# Nanobody Recognition of a Helical Bundle Surface

An arginine projects from a four helix bundle protein from Gemmatimonadota, offering a binder a positive charge, hydrogen-bond donors and a long side chain to lie against. Nearby on this target are a leucine-rich patch and a cluster of aspartates. All structures and binding outcomes described here are computed, and none comes from an experiment.

Target sequence: MLPPVAPYERLAAWRLSYRLVLGVYDATDDFPKHELYGLTSQARRAAFSVVANIAEGSAKRGGPEFRRYLDVALGSITELEVALLLARDRRYLTVESWTALERLRNHAGAVLWRLYQAISRHGHQKP

Starting nanobody: EVQLVESGGGLVQPGGSLRLSCVGSGRLSDILYNGWYRQAPGQEPEFLARISFIGKIHYADSVKGRFTISRDLAKSTVYLQMDYLKPEDTAVYYCNAIGLLTDDEAWGQGTQVTVSS

Folding the sequences together gives this model.
């Protein structure tokens, strides 16, 4: 395969966030049906928002636009944290599944934060 | 960093059963997906089953109901139970692992399964 991957696929923050989305969908498949438009929807929306905002931001011109989207993604990481914590306490997730998801969420968040800092510290384009 | 060792292949009669094992060097909680694939001579590799880091399972339609993936977290081992085997199941079977926090992908060396009378 000759063609390069999409630009956002080169970002570790995007790749980790995509794995996080996959994990959240897998975990929420087994939530009670009465949560379909509640906690299930909220967790999935938060997880998707992370990966979608990284990708959309990476397509914008200039660092200020990119970091605006990354800021939304950072907020969504925290929103997901609350959703997963509630899911654990409601017993929708085992402690093992919650721990695994939190390891991934925390790591994705840390890498996302470093990307955000890299953009904001040096104005628009300084690596 | 993940190394995989497969075992359990062999010769079996039609209608028989076989259990494949895939022992990994790392913790299963560090693996995004563990999967099983097979390849017969002259064929494209075929996905069979996978199990995610949180235990969610997916099967290919061709093996659903006959094959069962499972794992033992304590032994860092993933299994493929194959029931009601048919001659068309004859292939080299591979396990793989895709890293949770890394881009690592590892494959076993393969184990031959032959279904014939």
């Amino acid at each position: 395969m000759l063609p390069p991957v999409a630009p956002y696929e080169r970002l570790a923050a995007w790749r980790l966030s995509y794995r996080l989305v996959l994990g959240v969908y897998d975990a929420t498949d087994d939530f009670p049906k009465h949560e379909l438009y509640g906690l299930t929807s909220q967790a999935r929306r938060a997880a998707f928002s992370v990966v979608a905002n990284i990708a959309e931001g990476s397509a914008k011109r200039g660092g200020p636009e990119f970091r605006r989207y990354l800021d939304v993604a950072l907020g969504s990481i925290t929103e997901l944290e609350v959703a997963l914590l509630l899911a654990r306490d409601r017993r929708y997730l085992t402690v093992e599944s919650w721990t695994a998801l939190e390891r991934l969420r925390n790591h994705a968040g840390a890498v996302l934060w470093r990307l955000y800092q890299a953009i904001s510290r040096h104005g628009h384009q300084k690596p | 960093e993940v190394q995989l060792v497969e075992s359990g292949g062999g010769l079996v009669q039609p209608g028989g059963s076989l259990r494949l094992s895939c022992v990994g060097s790392g913790r299963l909680s560090d693996i995004l997906y563990n999967g099983w694939y097979r390849q017969a001579p002259g064929q494209e590799p075929e996905f069979l089953a996978r199990i995610s880091f949180i235990g969610k399972i997916h099967y290919a339609d061709s093996v659903k109901g006959r094959f069962t993936i499972s794992r033992d977290l304590a032994k860092s081992t993933v299994y493929l139970q194959m029931d009601y085997l048919k001659p068309e199941d004859t292939a080299v079977y591979y396990c793989n692992a895709i890293g949770l926090l890394t881009d690592d992908e590892a494959w076993g060396q393969g184990t031959q399964v032959t279904v014939s009378s």

Numbering runs sequentially along each chain, without an antibody scheme. The arginine, target Arg19, initially meets binder Leu32 in CDR1 and Leu100, Thr102 and Asp103 in CDR3, while CDR2 spans the leucine patch and the aspartates. Each trial modifies, and is compared with, the parent sequence, meaning the best design so far.

## CDR1 and the hydrophobic patch

The first trial combines S29Y and Y33S, and predicted affinity decreases sharply. Binder Ser29 makes a backbone hydrogen bond to target Arg103, whereas Tyr29 only rests against that residue. Ser33 gives up the original tyrosine's marginal contact with target Leu22 and Asp26. Either loss may outweigh a new backbone hydrogen bond from binder Gly99 to target Arg19.

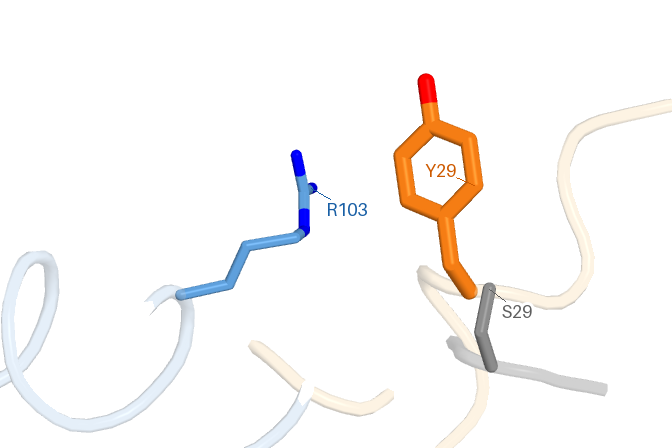
S29Y is shown beside target Arg103, with the old side chain gray, the new one orange and the target blue. Only one of the repeated predictions is pictured each time, with dashes for its possible hydrogen bonds; only those that persist from model to model count as bonds in the text.

With Y33F, S52N and F53K, the design ranks far lower. The complex cannot be modelled reliably, so only the old contacts offer clues. Binder Tyr33 and Ser52 merely graze the target, but Phe53 sits against target Gly23, Ala100, Leu101 and Leu104. Burying a charged lysine in that nonpolar patch is a plausible cost, although it is not tested alone.

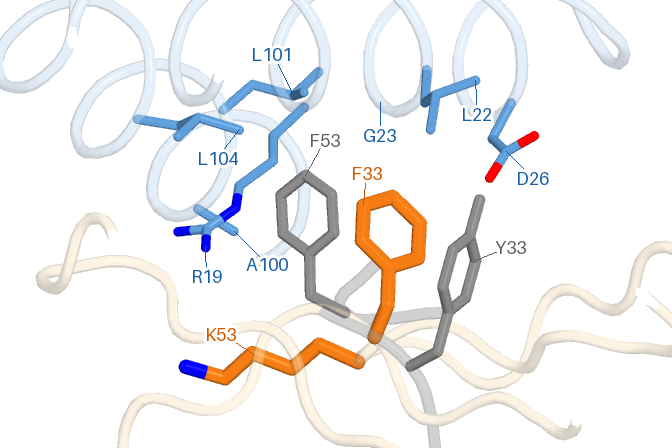
F53K and Y33F are shown with target residues including Leu22, Gly23, Asp26 and Leu104.

Pairing D30E with F53W is expected to reduce affinity greatly, and no dependable binding geometry emerges. Both substitutions preserve chemical character while adding size. Tryptophan may crowd the space over target Gly23, or glutamate may disturb the salt bridge that binder Asp30 makes with target Arg103.

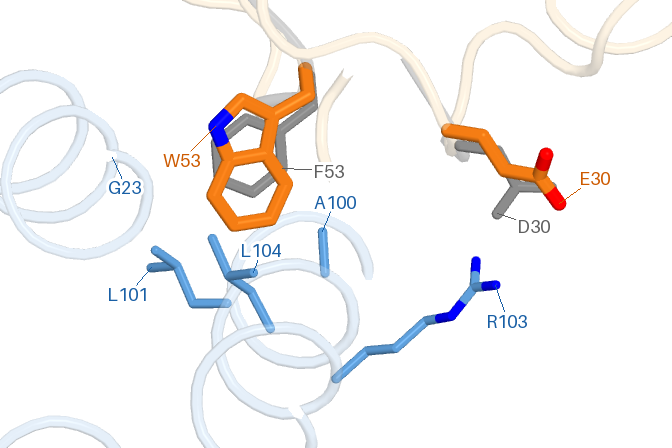
F53W and D30E appear with target Gly23, Ala100, Leu101, Arg103 and Leu104.

## The charged edges of the site

The next trial introduces S29R, D30L and K56N, which rank far below the parent sequence and leave the binder's placement uncertain. Binder Asp30 normally pairs with target Arg103, and binder Lys56 with target Asp29 and Asp30. Their neutral replacements cannot form these salt bridges, and an arginine at binder position 29 may also repel target Arg103.

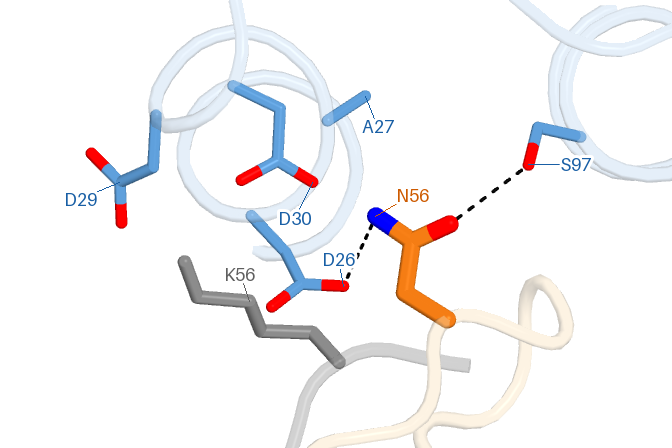
K56N is shown near target Asp26, Asp29 and Asp30.

Under S29D, S52F and G99S, the modelled interface deteriorates markedly. Binder Asp29 adds a salt bridge to target Arg103, Phe52 reaches target Leu22, and Ser99 makes a backbone hydrogen bond to target Arg19. Binder Lys56 loses its salt bridge to target Asp30, but the contacts, mostly gains, do not explain so large a decline.

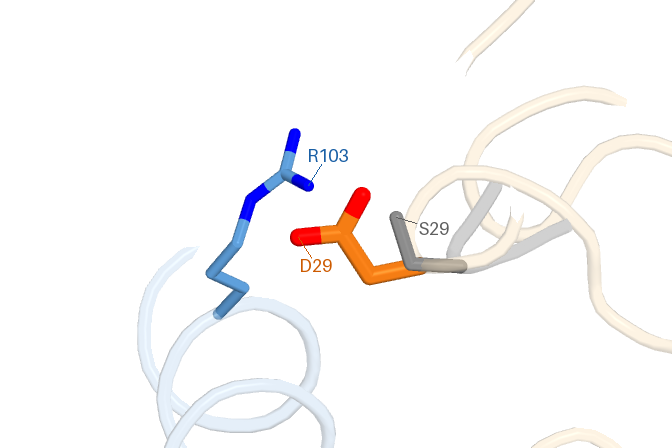
S29D is drawn beside target Arg103.

Y33E and K56R together lower predicted affinity substantially. Binder Arg56 keeps the salt bridge to target Asp29 and hydrogen-bonds to the backbone of target Asp26, but no longer pairs with target Asp30. Binder Glu33 finds no stable partner, and its charge may be unwelcome near target Asp26.

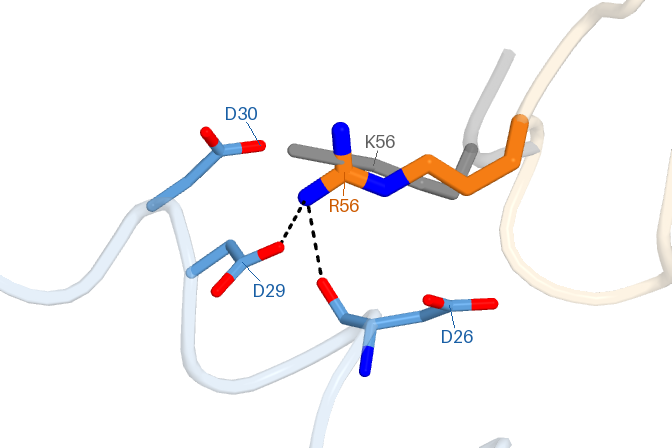
K56R appears with target Asp26, Asp29 and Asp30.

## CDR3 and the neighboring loops

The combination of L32R, G99M and L101R ranks lower. Binder Arg101 leaves the leucine's partners, target Leu104 and His107, to pair with target Glu9 and lie against Tyr18, while binder Arg32 and Met99 make no lasting contact. The nanobody shifts, and CDR1 loses its hydrogen bond and salt bridge to target Arg103. The new charge pair thus seems to come at the expense of the established fit.

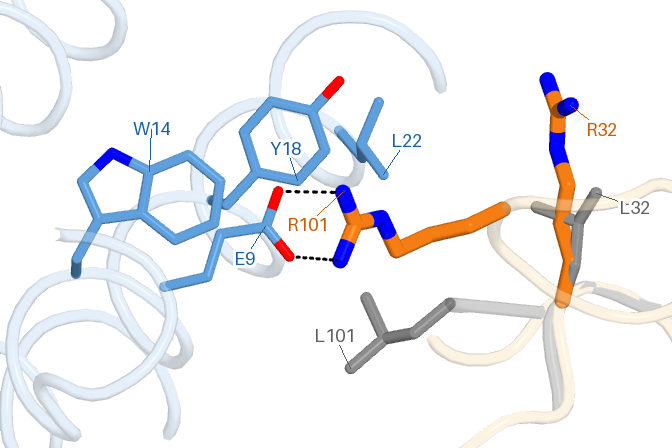
L101R and L32R are shown with target Glu9, Trp14, Tyr18 and Leu22, with the old binder superimposed on the new pose.

Predicted affinity decreases with R27P, L101I and D103N. Proline removes a positive charge near target Arg103, and binder Ile101 exchanges target Leu104 for Leu16 while retaining His107. Binder Asn103 hydrogen-bonds to target Arg19 but cannot keep the aspartate's salt bridges to Arg15 and Arg19, and binder Thr102 loses its backbone bond to Arg19. Erosion of this polar network is a likely contributor.

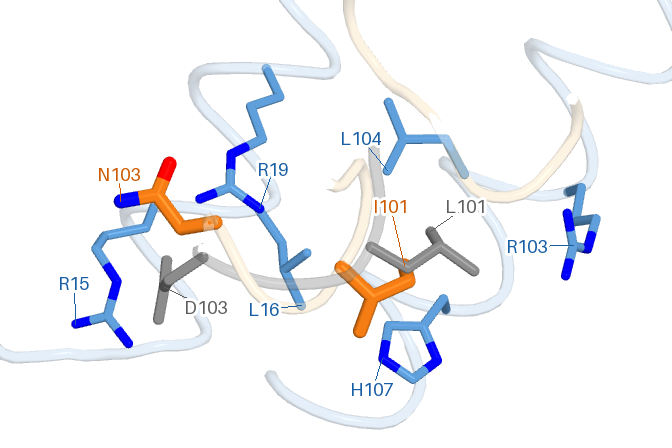
L101I and D103N appear with target residues including Arg15, Leu16, Arg19 and His107.

S29D, now paired with Y33L, is expected to reduce affinity. Binder Asp29 keeps the backbone hydrogen bond to target Arg103, this time without a salt bridge, and Leu33 makes no steady contact. Binder Ile54 gains contact with target Leu101, and binder Gly99 bonds to target Arg19. Every trial replacing Tyr33 ranks lower, which suggests a role beyond its light contacts, perhaps in supporting the loop, though it never changes alone.

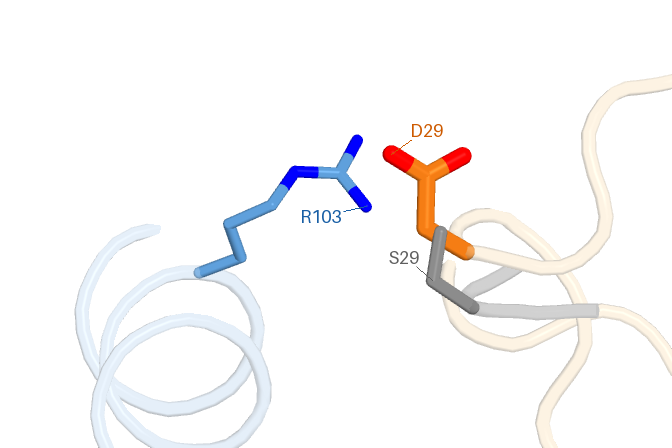
S29D is shown next to target Arg103.

With I54V and L101F, the modelled interface improves, and this design becomes the parent sequence. The smaller binder Val54 stays against target Asp26 and Ala27, adds target Leu101, and makes a backbone hydrogen bond to Ser97. Binder Phe101 retains target Leu104 and His107 and extends to Arg103. A closer fit for CDR2 and a broader, aromatic surface in CDR3 may both contribute.

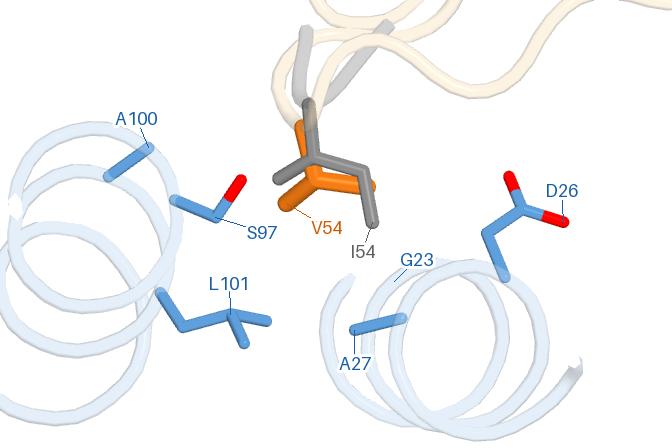
I54V is drawn among target residues including Asp26, Ala27, Ser97 and Leu101.

Adding S29E and L32F increases predicted affinity, and both substitutions are carried forward. Binder Phe32 preserves the leucine's contact with target Arg19 and also covers Leu22, plausibly burying more nonpolar surface. Binder Glu29 keeps the backbone hydrogen bond to target Arg103. Its charge may complement that arginine, although no salt bridge appears.

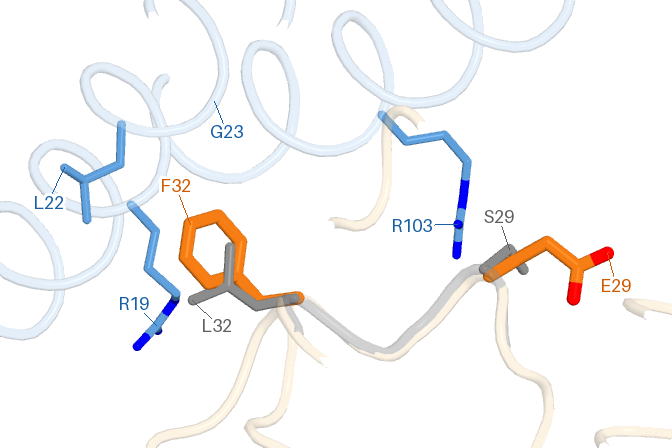
L32F and S29E are shown with target Arg19, Leu22, Gly23 and Arg103.

## The center of the interface and its rim

F53E with V54Y ranks far lower, and the binder has no reliable predicted position. Glutamate, like lysine earlier, would put a charge on the nonpolar patch that binder Phe53 covers. Tyrosine may also be too bulky for the valine's place against target Asp26, Ala27 and Leu101.

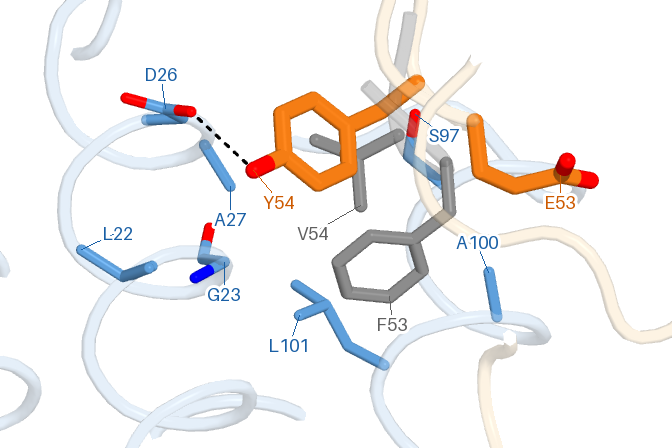
V54Y and F53E appear with target residues including Gly23, Asp26, Ala27 and Leu101.

After L100M and F101Y, the modelled interface deteriorates. Binder Met100 reproduces the leucine's backbone hydrogen bond to target Arg19 and its contact with Leu104. Binder Tyr101 keeps target Leu104 and His107 but loses Arg103, as does binder Glu29. This loosening around Arg103 may outweigh added packing by binder Phe32 and Val54.

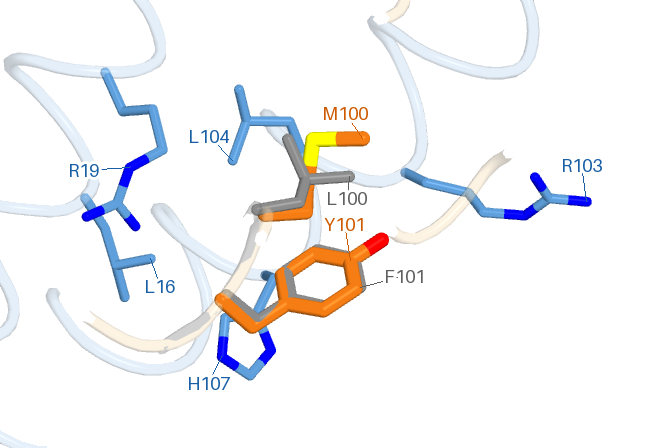
F101Y and L100M are drawn with target Leu16, Arg19, Arg103, Leu104 and His107.

S52R and L100V are together expected to reduce affinity. Binder Arg52 turns the serine's glancing contact with target Asp26 into a salt bridge, and Val100 keeps the leucine's interactions with target Arg19 and Leu104. These contacts do not account for the decline, though the shorter, β-branched valine may fit less closely.

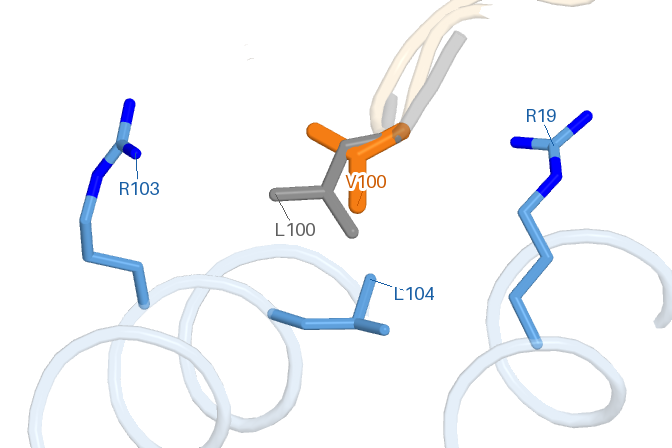
L100V is shown with target Arg19, Arg103 and Leu104.

When I31L and N34V accompany S52R, the design ranks higher, and all three are retained. Binder Arg52 again pairs with target Asp26, while binder Lys56 loses its salt bridge to target Asp30. Binder positions 31 and 34 make no persistent target contact before or after, so any effect is probably on the nanobody's own structure. The contrast with the preceding trial could reflect these substitutions, the retention of Leu100, or both.

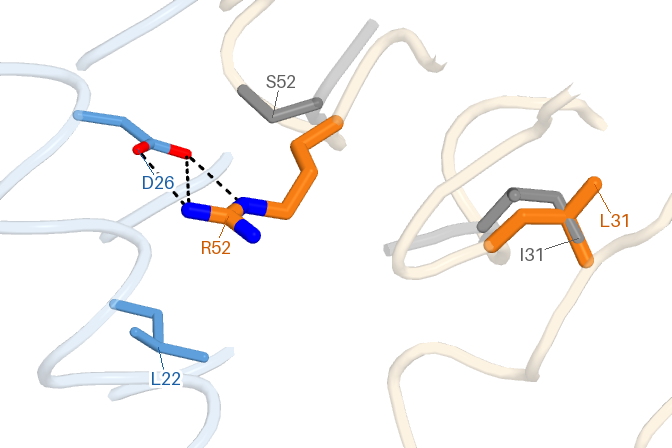
S52R and I31L appear with target Leu22 and Asp26.

## The assembled interface

The best design carries S29E, I31L, L32F, N34V, S52R, I54V and L101F. It ranks far above the starting nanobody, and its interface is predicted with confidence.

Final sequence: EVQLVESGGGLVQPGGSLRLSCVGSGRLEDLFYVGWYRQAPGQEPEFLARIRFVGKIHYADSVKGRFTISRDLAKSTVYLQMDYLKPEDTAVYYCNAIGLFTDDEAWGQGTQVTVSS

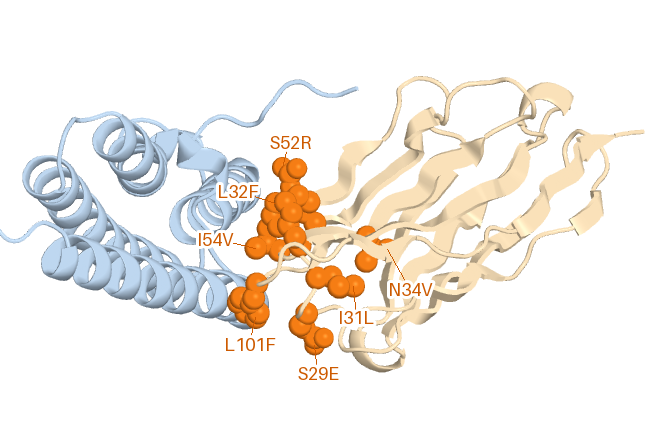
The final complex shows the target in pale blue and the binder in pale orange, with side chains that differ from the start as orange spheres.

The predictions favor a nonpolar center bordered by complementary charges. At the center, binder Phe53 covers target Gly23, Ala100, Leu101 and Leu104, with a compact valine beside it at position 54. Phenylalanines at binder positions 32 and 101 extend the packing to target Leu22 and Arg103, respectively.

Around this center, the favored designs engage target Arg19 through backbone hydrogen bonds from binder Leu100 and Thr102, while binder Asp103 pairs with target Arg15 and Arg19. Acidic residues at binder positions 29 and 30 face target Arg103, and binder Arg52 and Lys56 meet target Asp26 and Asp29.

Because substitutions are always tested in groups, the cautions remain inferences. The predictions disfavor charge or extra bulk at binder position 53, arginine at 32 and 101, neutral residues at 30, 56 and 103, and replacement of Tyr33 or Leu100.